User: The target is a zeta toxin domain-containing protein from Magnetospirillum fulvum.

Target sequence: MQPVLATMLGEACRFLNPDDVTRALLGGTFDVDNKTRMQANLEAAQWVDRTVDRLIDDGKSVAVETVLSTDKFRRRVLAAKKAGLAFGFVYIALSSADLAVRRVETRVKEGGHGVDPNKIRSRRLTSLDQMPWFAEQADVAFFFCGDTLEPVLIATKTPEHGIEILDALSLPDVTDRLAAL

Starting minibinder: MSEAKIRIRPKDDDDDSSPIVALPIKPDDDDEDENSSFVVFLPRGGEYEVEIEGPFTPQTLSIALPPLLLV

Structure prediction before any mutation:
Amino acid sequence: MQPVLATMLGEACRFLNPDDVTRALLGGTFDVDNKTRMQANLEAAQWVDRTVDRLIDDGKSVAVETVLSTDKFRRRVLAAKKAGLAFGFVYIALSSADLAVRRVETRVKEGGHGVDPNKIRSRRLTSLDQMPWFAEQADVAFFFCGDTLEPVLIATKTPEHGIEILDALSLPDVTDRLAAL
Amino acid sequence: MSEAKIRIRPKDDDDDSSPIVALPIKPDDDDEDENSSFVVFLPRGGEYEVEIEGPFTPQTLSIALPPLLLV
């Protein structure tokens, strides 16, 4: 196990960020050819998958940043609940697909990676469509509008109060779906 | 500028300000995905304090996650 990966698993915080794993596999740099970087991304995703599953089986705390573009994490949520773990869910979204496209375009101008605008739009919709299941399963959840550098907490879920809508105006795509649960 | 974060820690742990987990809320991530999610798994049988911090007024929530009942 690489020393950087062992550090991620130690101490009090087990936040498994796939980008940090990729960076560790590449020796601390992204200055490599595209094929090497894509292979490291694949290996990082596989390592995170195995490590999350192991931590769930051991009944240990873990946090993973993920995209809700597939149903892969549904099975993990169910496995964790069966293992006696509580499930916390944090969801951050932009108020429109156009804003998401503009942010990627700004990032490209500043030297970041480009993304097909149609992929950005479809990923946002897929995430929104997946979100209600996770919200329903969660023991605690926090929902944010990330339109600015000052994210707005728009809804919560707690065991005591269930789902509470705090701001129904900033991100109706999220809060309308939550209200329909 | 400070980044927004969610910190989750056990309530009544008086000797450690370190959270169990600290999740960065990043509205302008350089990742390919514009909506983001965190999936968090926590042990039951306790009460947690959740702090939401950033360049805004902080919020603190207390949550109870009781043990599952034996069947």

Model: All structures and binding effects here are predicted, and none is measured.

User: How does the candidate with binder Ser36 to Thr fare against the starting design?

Model: It is predicted to fare about equally. This strand position keeps its backbone hydrogen bond with target Ile92, and the added methyl packs against that residue without clear benefit. The start remains the running best.

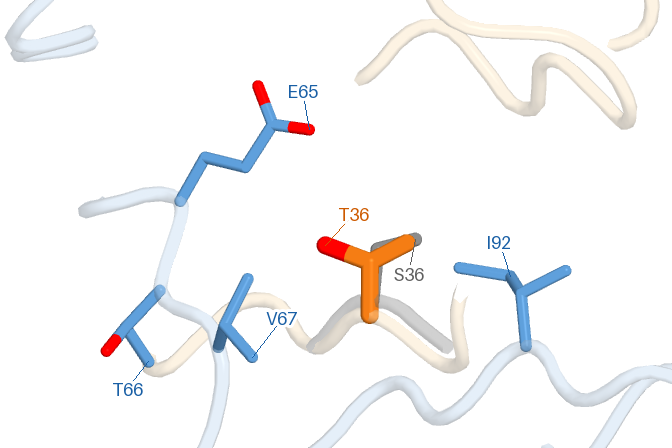
Ser36 to Thr near target Glu65 and Ile92, with the old side chain gray, the new orange and target residues blue. Only one of the repeated predictions is pictured each time, with dashes for its possible hydrogen bonds; a bond that most other predictions lack is treated as absent in the text.

User: Judge Ser37 to Ala, Val39 to Ile, Ile63 to Val and Leu65 to Phe together: does binding drop?

Model: No, predicted binding holds steady, so none is kept. The larger Ile39 and Phe65 reach more of the target, including Phe134 and Phe87 respectively. But the pose shifts and binder Leu23 leaves target Phe15, so gains and losses may cancel.

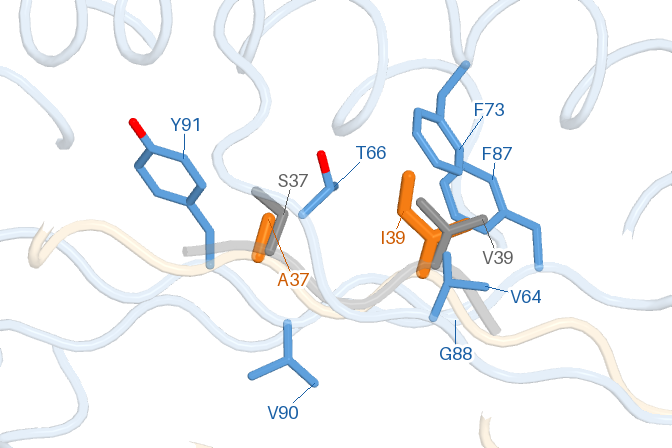
Val39 to Ile and Ser37 to Ala near target Val64, Thr66, Phe73 and Phe87.

User: If Asp31 became Phe, would binding suffer?

Model: No, it is expected to hold steady. This loop position sheds a negative charge near target Asp19 and forms a backbone hydrogen bond to target Arg107, but the ring finds no steady packing. The edit is set aside.

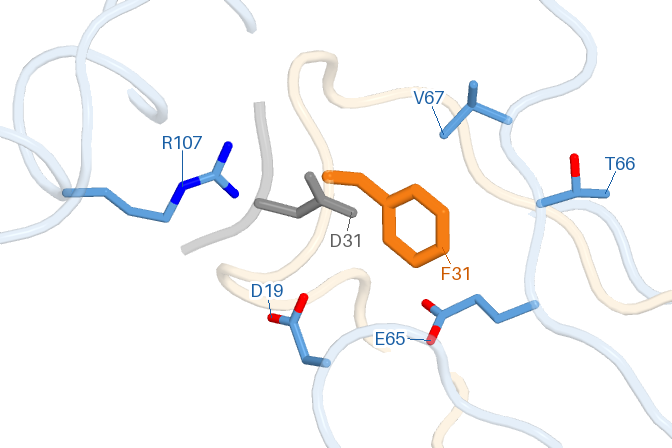
Asp31 to Phe near target Asp19 and Arg107.

User: How does Glu32 to Asp compare with the running best?

Model: About equally, by prediction. The shorter acid still touches target Val115 and adds a salt bridge with target Arg123, which may be worth little on a flexible loop. The start stays.

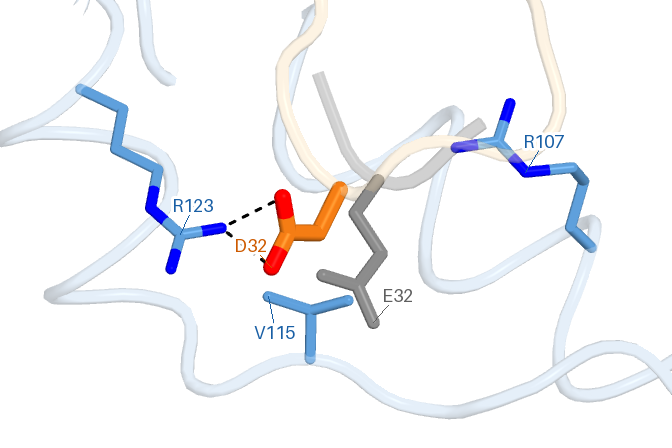
Glu32 to Asp near target Val115 and Arg123.

User: Take Ile20 to Leu, Asp31 to Phe, Ser36 to Thr and Phe38 to His: does binding drop?

Model: No, predicted binding climbs, and this becomes the running best. Leu20 settles against target Cys13, which isoleucine only grazes. His38 gives up target Ile92 but keeps Phe15, Glu65 and Val90, and its polar ring may suit the acidic Glu65 better. The edits at 31 and 36 make little difference singly, but no one edit can be credited.

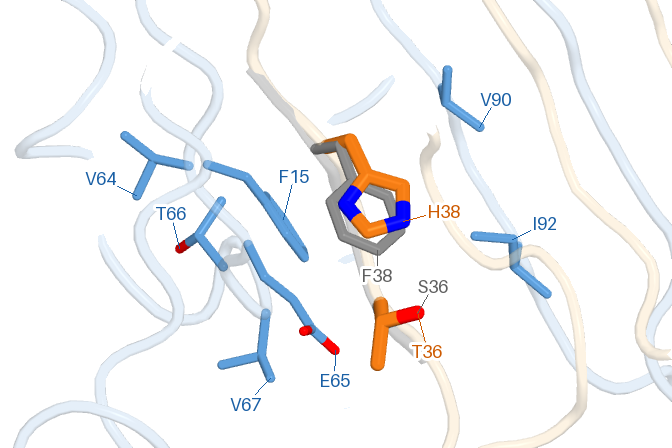
Phe38 to His and Ser36 to Thr near target Phe15, Glu65, Val90 and Ile92.

User: Would binding suffer with Thr36 to Asn?

Model: No, it is modelled as holding steady. The amide adds a hydrogen bond to target Glu65, while the backbone bond with target Ile92 persists. That all three side chains perform alike suggests the backbone matters most here. Thr36 stays.

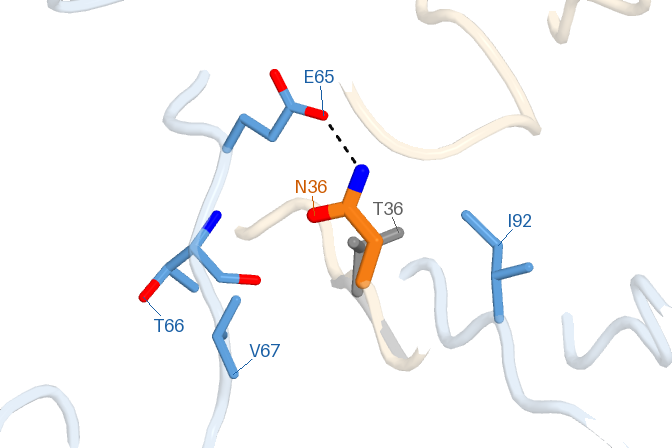
Thr36 to Asn near target Glu65 and Ile92.

User: How does Leu61 to Phe fare?

Model: It is predicted to fare better, and joins the running best. From this binder strand, leucine packs only against target Phe142, whereas phenylalanine also reaches Leu153 and Thr156. The broader ring probably covers this largely hydrophobic patch of sheet more fully.

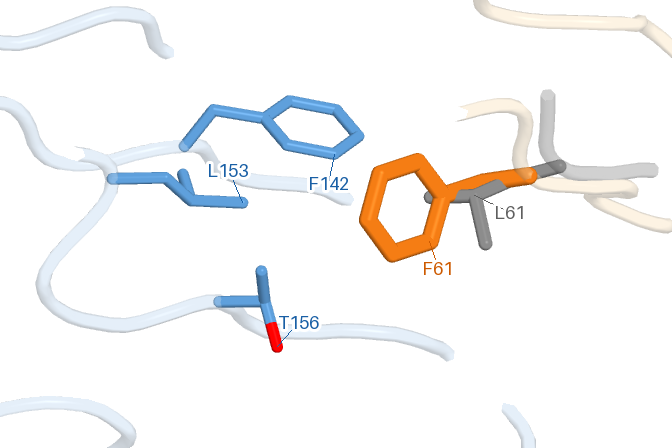
Leu61 to Phe near target Phe142, Leu153 and Thr156.

User: Judge Asp28 to Tyr, Phe31 to Leu, Glu32 to Lys and Ser37 to Ala: does binding drop?

Model: No, computed binding holds steady, and none is carried forward. Tyr28 removes a negative charge near target Asp19 and Glu65, and Lys32 forms salt bridges with both. Perhaps offsetting this, position 31 loses its steady contacts and binder Asp30 loses its salt bridge to target Arg23.

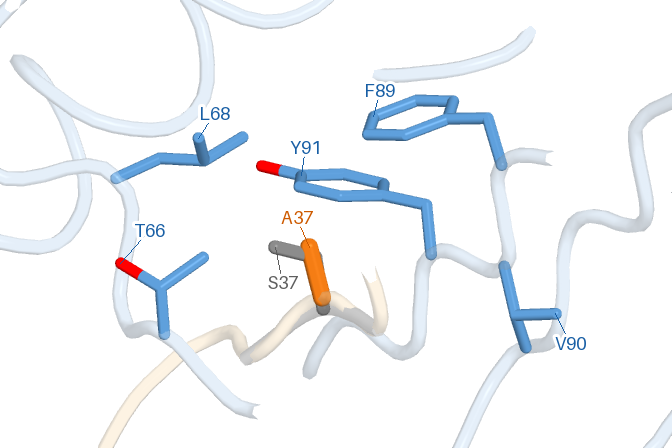
Ser37 to Ala near target Thr66, Leu68 and Phe89.

User: If Ile25 became Leu, would binding suffer?

Model: No, the prediction is about level. From the loop, both isomers pack against target Phe144 and Pro151. Leucine also touches target Ile92, to no evident advantage, so Ile25 stays.

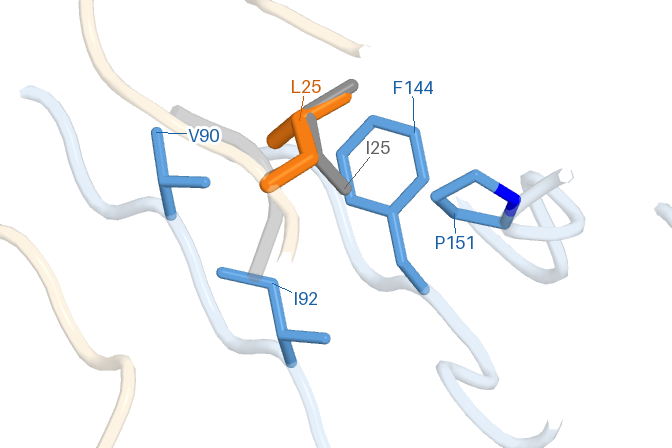
Ile25 to Leu near target Ile92, Phe144 and Pro151.

User: How does Glu32 to Gln compare?

Model: It fares better in the prediction and becomes the running best. Glutamate only brushes the target, while glutamine lies against target Ile92, Leu94 and Gly146, with a backbone hydrogen bond to Arg103. The loop appears to resettle: binder Lys26 meets target Leu149 and Pro151, and binder Asp28 leaves the target's acids. A neutral amide is probably easier to tuck against nonpolar residues than a charge.

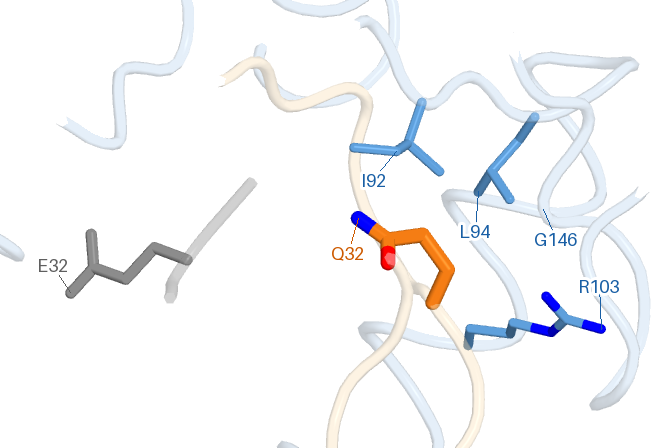
Glu32 to Gln near target Ile92, Leu94, Arg103 and Gly146, with the old binder laid onto the new pose.

User: Does binding drop with Pro27 to Asp?

Model: Yes, predicted binding drops, so Pro27 stays. Neither residue steadily touches the target, so direct contacts do not explain it. Proline may brace the loop, or another acid may be unwelcome there. Elsewhere, binder Leu23 loses target Ala63 and binder Phe61 loses target Leu153.

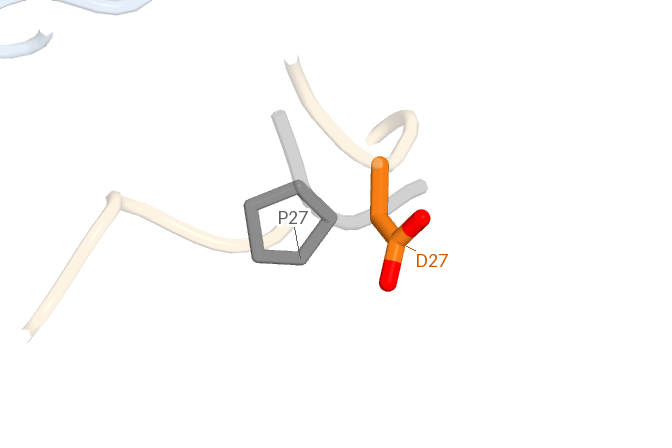
Pro27 to Asp, with no target residue close enough to be drawn.

User: Would binding suffer with Ile25 to Trp, Phe31 to Thr, Gln32 to Arg and Phe56 to Met?

Model: Yes, it is expected to suffer greatly, and the candidate is dropped. Trp25 keeps its predecessor's contacts, but Thr31 loses the ring's packing on target Arg103, Thr148 and Leu149. Arg32 no longer lies against target Ile92, Leu94 and Gly146, and Met56 leaves target Glu150. These losses plausibly add up, though the blame cannot be divided.

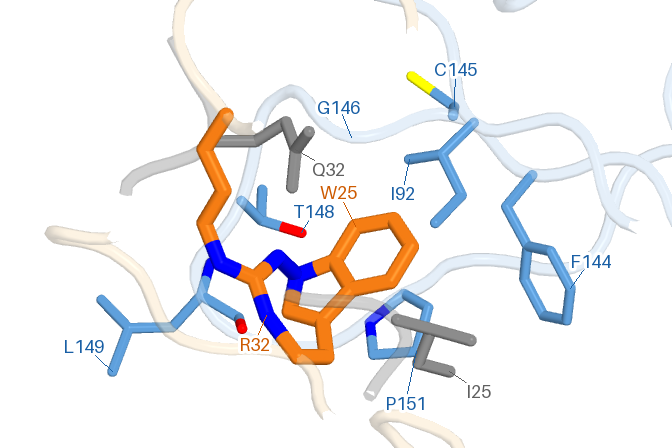
Ile25 to Trp and Gln32 to Arg near target Ile92, Phe144, Gly146 and Pro151.

User: How does a candidate with Leu20 to Ala, Leu42 to Glu, Arg44 to Asn and Leu65 to Ile fare?

Model: It is predicted to fare far worse and is not kept. No reliable binding arrangement emerges, so only the old contacts offer clues. Leu20 rests on target Ala12 and Cys13, Leu42 and Leu65 meet target Ala86, and Arg44 forms a salt bridge with target Asp139. Asparagine cannot supply that charge, and Glu42 may add repulsion, but the cause is uncertain.

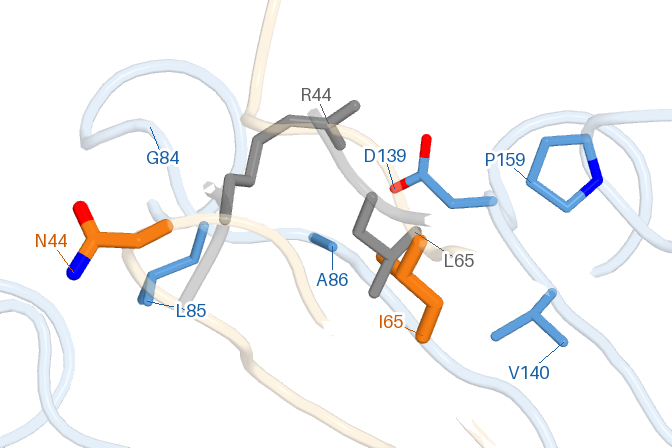
Leu65 to Ile and Arg44 to Asn near target Ala86 and Asp139, with the variant laid onto the earlier design's pose.

User: Judge Ser37 to Ala alone: does binding drop?

Model: No, modelled binding holds steady. Alanine gives up the side-chain hydrogen bond to target Thr66 and the contact with Tyr91, but keeps the backbone pairing and the packing on target Leu68 and Phe89. The hydroxyl seems dispensable, though Ser37 stays.

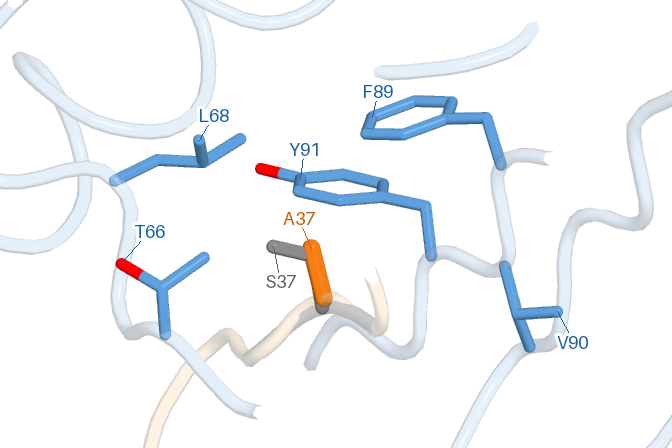
Ser37 to Ala near target Thr66, Leu68, Phe89 and Tyr91.

User: If Phe31 became Tyr, would binding suffer?

Model: No, it is predicted to hold steady. Either ring packs against target Arg103, Thr148 and Leu149, and the hydroxyl finds no new partner. Phe31 is retained.

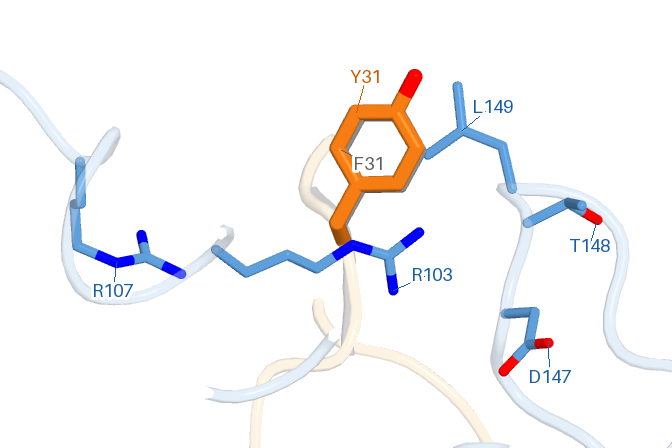
Phe31 to Tyr near target Arg103, Thr148 and Leu149.

User: Which design is best overall?

Model: The one carrying Ile20 to Leu, Asp31 to Phe, Glu32 to Gln, Ser36 to Thr, Phe38 to His and Leu61 to Phe. It is predicted to bind far better than the start, with a confidently modelled interface.

Final sequence: MSEAKIRIRPKDDDDDSSPLVALPIKPDDDFQDENTSHVVFLPRGGEYEVEIEGPFTPQTFSIALPPLLLV

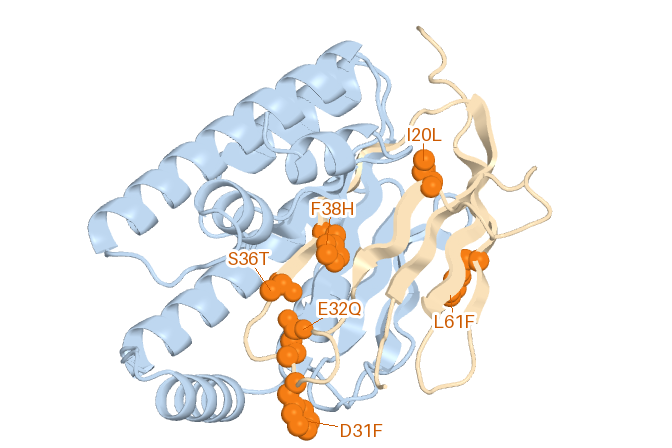
The whole final complex, with the target pale blue, the binder pale orange and side chains that differ from the start as orange spheres.

User: What does this target want from a binder?

Model: The predictions favor a strand, binder residues 36 to 42, that pairs through its backbone with target segments 62 to 66 and 86 to 92. Position 36 accepts serine, threonine or asparagine, and 37 serine or alanine. Binder Val39 and Phe41 supply hydrophobic packing around target Phe87, while His38 suits the mixed surface of target Phe15, Glu65 and Val90.

Around that strand, they favor phenylalanine at 61 over target Phe142 and Leu153, neutral glutamine at 32 beside target Ile92 and Leu94, and proline at 27, each supported by a single edit. With less direct evidence, they favor an aromatic ring at 31 and 56, leucine at 20, and arginine at 44 facing target Asp139.

They argue against aspartate at 27 and against stripping several peripheral contacts at once. An extra hydrogen bond or salt bridge does not by itself ensure better predicted binding.